A minibinder against ribosomal RNA small subunit methyltransferase G

The surface covered by this binder lay near the C-terminus of ribosomal RNA small subunit methyltransferase G from Ardenticatena maritima. It comprised the end of an alanine-rich helix and a long loop bearing prolines and arginines. The binder was a 75-residue miniprotein that faced the site with two helices. Every structure and every effect on binding described here was computed, and none was measured.

Target sequence: MTSSAMPIPPPPIALTPEQMRLLDAYADALQDGNRRINLTAITDRDAIFIKHFWDTLAITPHLDALLPPDAHLIDVGTGGGIPGLVLAIARPTWRITLLDATRKKVHFVEETARTLGLNNVRAVWGRAEEVARESDHREQYDAAVARAVAPLRVLAELCLPFVRVGGWWCAMKGPAVAEEAAEAHAAIALLGGEPPHIEMVEVPGADAQRAVVLVRKHAPTPERYPRRAGVPHKRPLG

Starting binder sequence: MKEEEREEIEDKYEREAIEIYNSLKSEEVKKLLLKMFMKFLKKLEKTLDLEELRKEVEEQIEEMRKEAEELEKKL

This is the structural model for those sequences.
């Protein structure tokens, strides 16, 4: 009897009407693009707002506390633009680089950013292991962000080389985060990161508790890392 | 090929050093072990002979284990 659909809850932070309009248009683009490219396994519109948009917006205040107002961020493995495009909408003074190894996904996020009129975004086609060795990218960002699609010890090697000393690596994780962070402790230390801070985050409408992992970069990453393309996934540090 | 053999030796060093790091309880000892690890990474880059590299890696791992055990006993 009570199995009726519930309206989605409001966003976890206040958004302007323009920001809400942009998120609506972005959701349209995700649903449309997903018919041609496997951008996300989440195709239901309510789930897109909760599991992608609200999920990202819930961690945004944590980034606000750490980053300058004109921060330069890189989204490593951006996919359909999550979290990077959501952050670009939420914080128009941040500059967001969207990195993905898949050319079609890079094309999608470029076109979407253009259609949405976002001036604070650029897309880069490449593997993180290769791009992080380029002087224009290595240790040039105030923050690296990643939605956790790999173990933290793998993401650490892919993300920390982008972060300037004094900057931050931010990873979005599920409830098993404490165990993953413990497994990644040595790798994070080797890559120039301080011990991770874990903040539990409530995402309106989500069934499971979410966490954000925050790692301050206190030393340069050794030139050896990241190892060549494919090695971090095949043989993770740790 | 020699490139693949070199990677295997280097991967062994990294894996075993991280195992020792993870076995420690004292943050102070962990920091010292990390310094040993980082210092030796530079030597890895300079050693061209693979037989010599393999020997040096095994010796370094053993030294790290001994140092870690001694320091943790004193704490």

Each variant was made from the best design so far, called the reference, and compared with it. The starting design was the first reference. All replacements were in the binder, and residues numbered above 75 belong to the target.

Tyr21Phe removed the hydroxyl from a ring on the binder's first helix that rested against target His185 and Ala186. The variant ranked lower than the reference and was not kept. It could not be placed on the target with confidence. Phenylalanine should be able to pack much as tyrosine does, so the starting contacts did not explain the loss in this background.

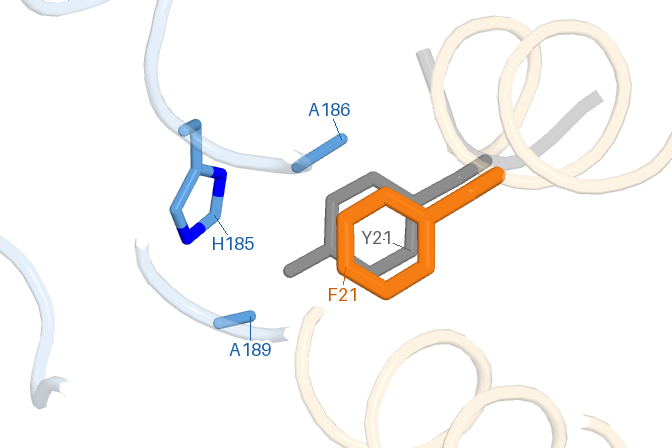
Tyr21Phe beside target His185, Ala186 and Ala189, with the old side chain in gray, the new one in orange and the target's residues in blue. The close-ups each come from a single predicted structure, whose polar contacts are dashed; the text follows the consensus of the predictions, so the two can differ.

Glu7Lys reversed a charge near the start of the first helix, where the glutamate lay against target Arg228 and formed salt bridges with Arg228 and Arg235. Predicted binding was weaker, and Glu7 stayed. No reliable complex emerged, but a lysine would probably be repelled by the arginines that had attracted the glutamate.

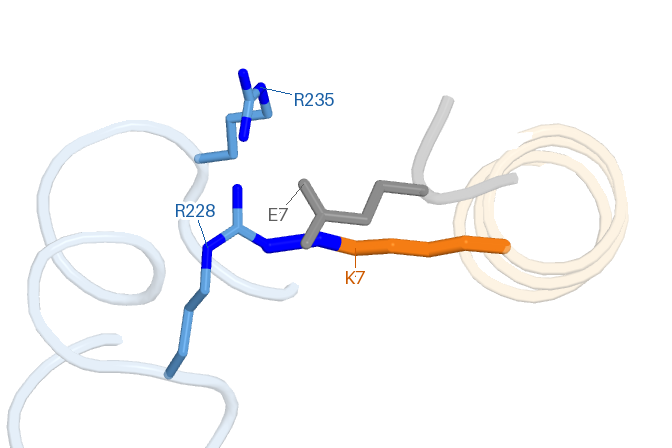
Glu7Lys with target Arg228 and Arg235.

Asn22Met put a longer, nonpolar side chain at a first-helix position that only grazed target Ala186. This variant scored below the reference and was set aside. Its position on the target was uncertain, and the asparagine's marginal contact offered no clear reason for the result.

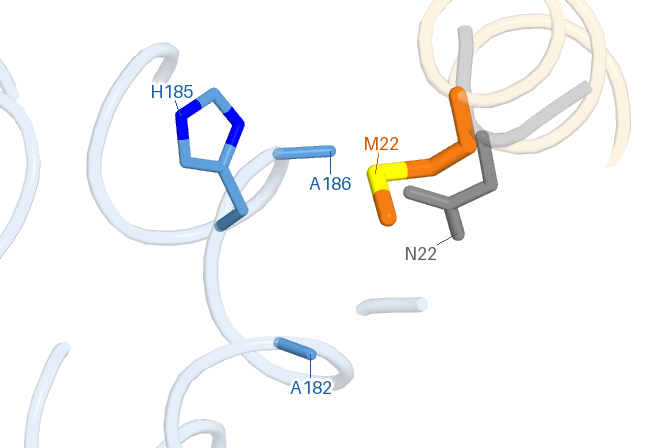
Asn22Met near target Ala182, His185 and Ala186.

Glu7Tyr + Glu14Trp exchanged two acids on the first helix for aromatic residues. Glu7 had paired with target Arg228 and Arg235. Glu14 had formed salt bridges with Arg224 and Arg227, hydrogen-bonded to Tyr225, and nestled against Tyr225 and Leu237. The variant was a far poorer predicted binder, so the reference stood. There was no dependable model of its contacts. Lost charge pairing and added bulk were both plausible causes, though this variant alone could not apportion the effect between the replacements.

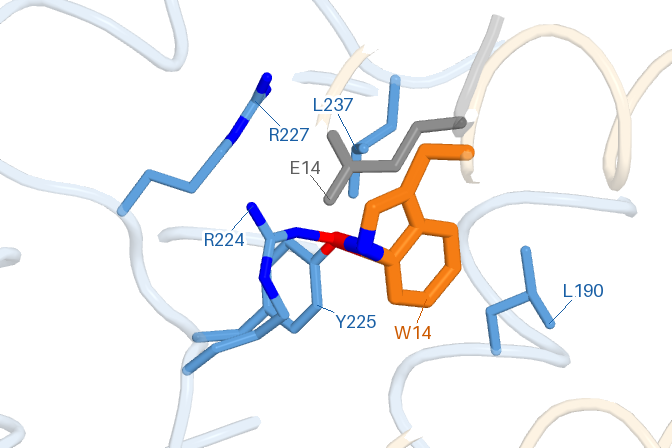
Glu14Trp from the double replacement, with target Leu190, Arg224, Tyr225, Arg227 and Leu237.

Glu7Val + Asp11Asn + Met38Ala involved both helices. On the first, Glu7 had made salt bridges to target Arg228 and Arg235, and Asp11 to Arg227 and Arg235. On the second, Met38 had touched Pro222. The combination ranked far lower and was dropped, with no well-defined binding arrangement. Asparagine has roughly the shape of aspartate without the charge, and valine is also neutral, so attraction to the arginines presumably fell. Shortening Met38 may have added to the loss.

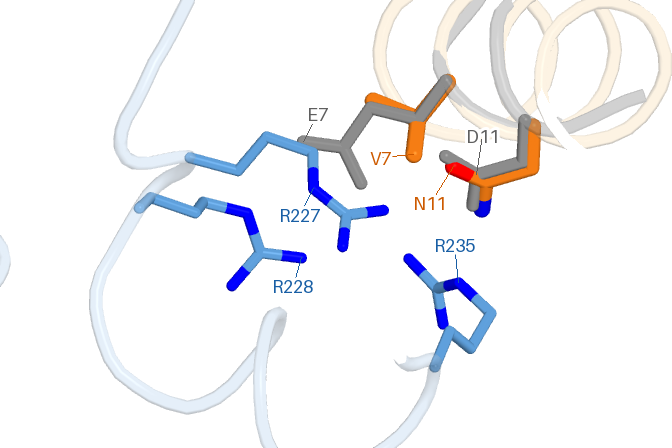
Asp11Asn and Glu7Val, superimposed on the reference's pose, with target Arg227, Arg228 and Arg235.

Ile18Tyr enlarged a first-helix residue that sat between Ala186 on the target's helix and Leu237 and Gly238 at the end of its chain. The replacement was expected to hurt, and isoleucine was retained. The new ring's contacts could not be established. A space suited to a compact, branched hydrocarbon may have been too tight for a long aromatic side chain with a polar tip.

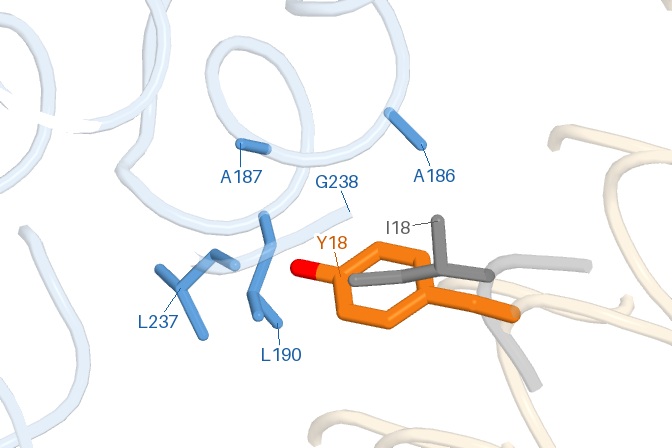
Ile18Tyr among target Ala186, Ala187, Leu190, Leu237 and Gly238.

Leu34Trp placed the largest side chain on the second helix, where leucine had met target Ala189 and Leu190. Predicted binding weakened, leaving the reference unchanged. The variant had no convincing placement. Position 34 faced the end of the target's helix, and a rigid indole there could have held the two proteins apart.

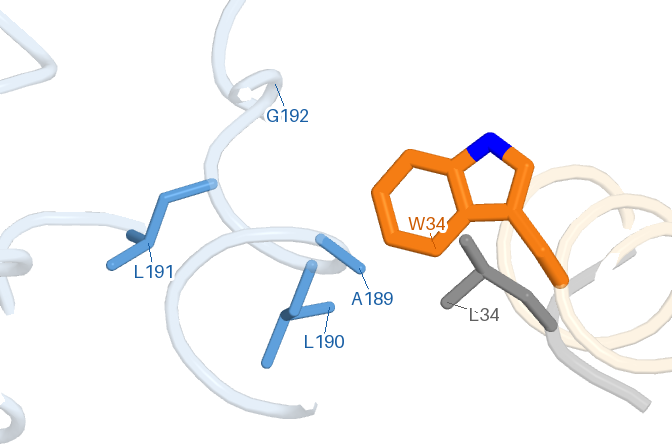
Leu34Trp facing target Ala189, Leu190, Leu191 and Gly192.

Phe37Leu swapped a second-helix ring that leaned on target Leu190 for a smaller aliphatic group. It scored below the reference and was not carried forward. Although the modelled complex was too uncertain to interpret, the result suggested that hydrophobicity alone was insufficient here and that the ring's reach or broad face mattered.

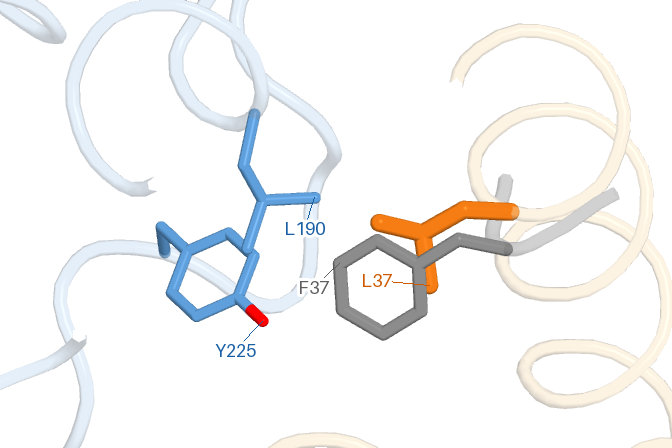
Phe37Leu with target Leu190 and Tyr225.

Glu14Trp was then made alone, replacing the acid that engaged target Arg224, Arg227, Tyr225 and Leu237. The variant ranked lower and was discarded, again without a trustworthy pose. Tryptophan offers ample packing surface but cannot form salt bridges, which was a likely cost. The drop was smaller than for Glu7Tyr + Glu14Trp, implying that Glu7Tyr had contributed to that pair's loss.

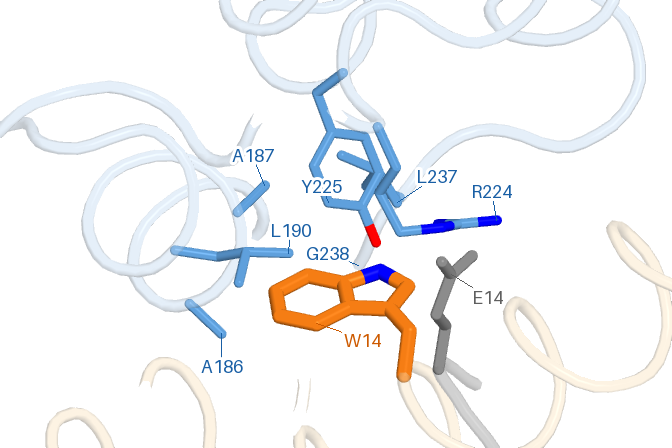
Glu14Trp alone, with target Ala186, Ala187, Leu190, Arg224, Tyr225, Leu237 and Gly238.

Glu14Arg put a positive charge in place of the same salt-bridge partner of target Arg224 and Arg227. Predicted binding was far weaker, and Glu14 remained. No contacts could be assigned with confidence. Arginine fared worse than neutral tryptophan had, as would be expected if repulsion from the target's arginines came on top of the lost attraction.

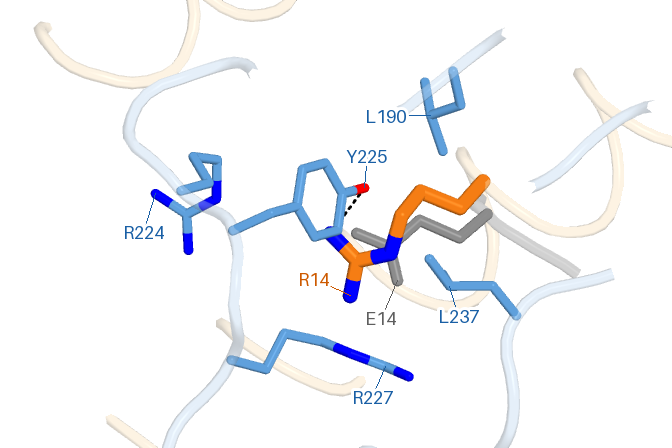
Glu14Arg with target Leu190, Arg224, Tyr225, Arg227 and Leu237.

Glu7Gln + Asp11Glu + Tyr21Phe combined three conservative replacements on the first helix. The original acids had paired with the cluster of target Arg227, Arg228 and Arg235, while the tyrosine had lain against His185 and Ala186. This was a poorer predicted binder than the reference and was not adopted. Its docking was unresolved. Tyr21Phe had already ranked lower by itself in this background, so the separate effects of neutralizing position 7 and lengthening the acid at position 11 stayed unknown.

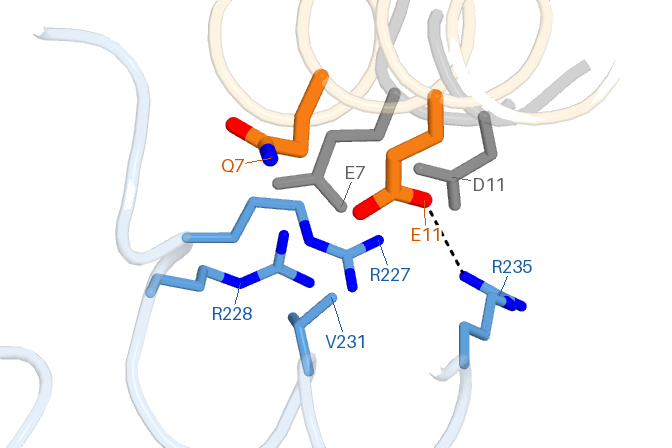
Asp11Glu and Glu7Gln near target Arg227, Arg228, Val231 and Arg235.

Glu10Tyr replaced a first-helix acid that lay along target Arg224 and formed a salt bridge with it. The variant ranked higher and became the reference. Tyr10 still packed against Arg224, and binder Glu7 now paired with that arginine, giving up its salt bridges to Arg228 and Arg235. On the binder's second helix, Met38 gained contact with target Leu190, and Leu41 with Tyr225. An aromatic ring can lie favorably against an arginine, so the gain may have come from covering Arg224 while neighboring acids balanced its charge.

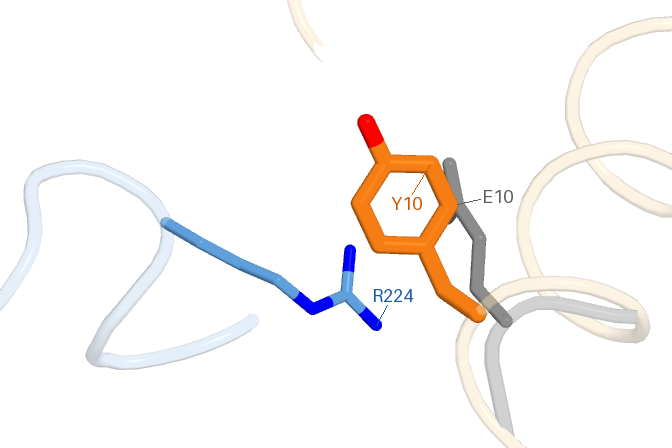
Glu10Tyr beside target Arg224.

Leu34Ala, made with Tyr10 in place, cut the second-helix residue touching target Ala189 and Leu190 back to a methyl group. Predicted binding was far stronger, and the replacement was carried forward. Ala34 touched only Ala189, so added contacts did not account for the gain. Taken with the tryptophan result, it suggested that room was limited here and that a small side chain let the helix settle more comfortably against the target.

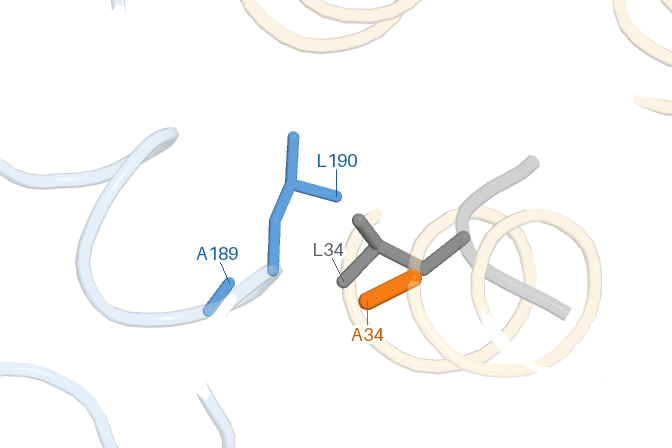
Leu34Ala facing target Ala189 and Leu190.

Tyr13Leu + Met38Arg changed a first-helix tyrosine that had no consistent contact with the target and a second-helix methionine that by now rested on target Leu190. The pair scored above the reference and took its place. Leu13 also made no lasting contact, whereas Arg38 hydrogen-bonded to the backbone of target Ala189 and ran along Leu190, Gly192 and Pro222. Binder Glu45 picked up a contact with target Glu223, and binder Leu41 lost one with Arg224. Carbonyls at the end of a helix are often free to accept hydrogen bonds, which made Arg38 a plausible contributor, but this comparison did not separate it from Leu13.

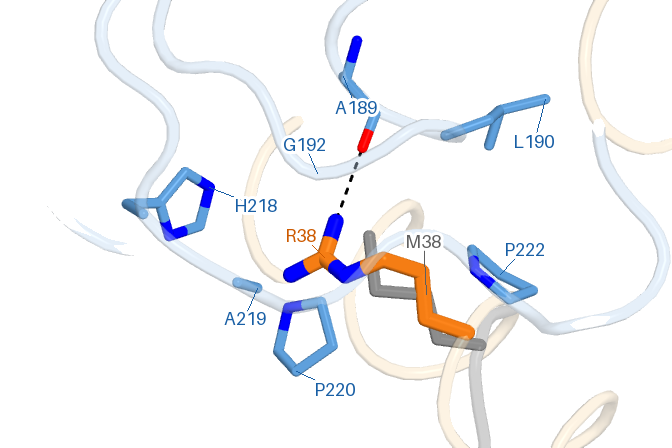
Met38Arg with target Ala189, Leu190, Gly192, His218, Ala219, Pro220 and Pro222.

Arg38Pro replaced that arginine, which had reached the target's Ala189 backbone and touched Leu190, Gly192 and Pro222. The variant ranked lower, so Arg38 was kept. Pro38 met only Pro222, and the contacts of binder Leu41 with target Tyr225 and of binder Glu45 with target Glu223 disappeared. The loss was consistent with a useful role for the arginine's length and hydrogen bond, although proline could also have distorted the second helix.

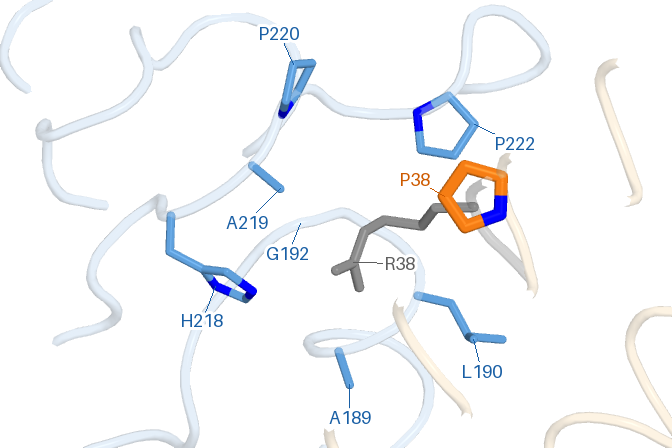
Arg38Pro with target Ala189, Leu190, Gly192, His218, Ala219, Pro220 and Pro222.

Tyr21Phe + Leu41Met + Leu44Val was made on the same reference. There, Tyr21 hydrogen-bonded to target His185 and lay against His185, Ala186 and Ala189. On the second helix, Leu41 touched target Pro222 and Tyr225, and Leu44 had no persistent partner on the target. The combination was a better predicted binder and became the reference. Phe21 kept the ring's packing without the hydrogen bond, Met41 contacted Pro222 and Arg224, and Val44 remained out of regular contact. Binder Arg38 also reached target Ala219, while Glu45 lost Glu223. Flexible methionine may have fitted the loop better, but no replacement was isolated. Tyr21Phe, unfavorable in the starting design, may have been either tolerated in the altered interface or outweighed by its companions.

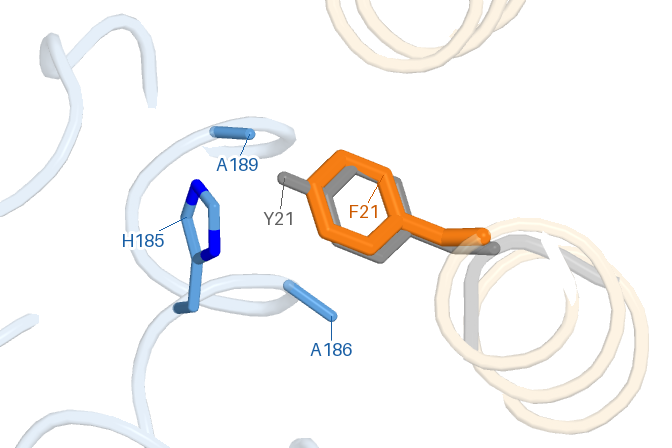
Tyr21Phe from the triple replacement, with target His185, Ala186 and Ala189.

That variant was the best design overall and ranked far higher than the start. It carried Glu10Tyr + Tyr13Leu + Tyr21Phe + Leu34Ala + Met38Arg + Leu41Met + Leu44Val, and its interface was predicted with confidence.

Final binder sequence: MKEEEREEIYDKLEREAIEIFNSLKSEEVKKLLAKMFRKFMKKVEKTLDLEELRKEVEEQIEEMRKEAEELEKKL

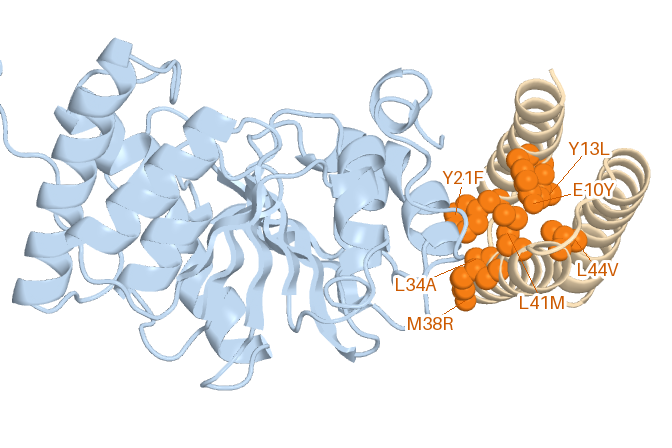
The whole final complex, with the target in pale blue, the binder in pale orange and the side chains that differ from the start as orange spheres.

On the binder's first helix, the predictions favored acids facing the target's arginine-rich loop. Glu14 had the clearest support, pairing with Arg224 and Arg227 and hydrogen-bonding to Tyr225. In the final model Asp11 paired with Arg224 and Arg235, and Glu7 with Arg224. Position 10 was the exception, where tyrosine against Arg224 was preferred to another acid. Farther along, compact Ile18 fitted between the target's helix and its C-terminus, and a ring at position 21 covered His185, Ala186 and Ala189, with no general advantage shown for phenylalanine over tyrosine.

On the second helix, the predictions favored a small residue at position 34 opposite target Ala189, and phenylalanine at 37 against Leu190 and Tyr225. The best designs also had arginine at 38 reaching the Ala189 backbone, and a nonpolar side chain at 41 on Pro222. Changes expected to hurt were positive charge at binder positions 7 or 14, removal of several of the acids at 7, 11 and 14 together, large aromatics at 14, 18 or 34, methionine at 22, leucine at 37 and proline at 38.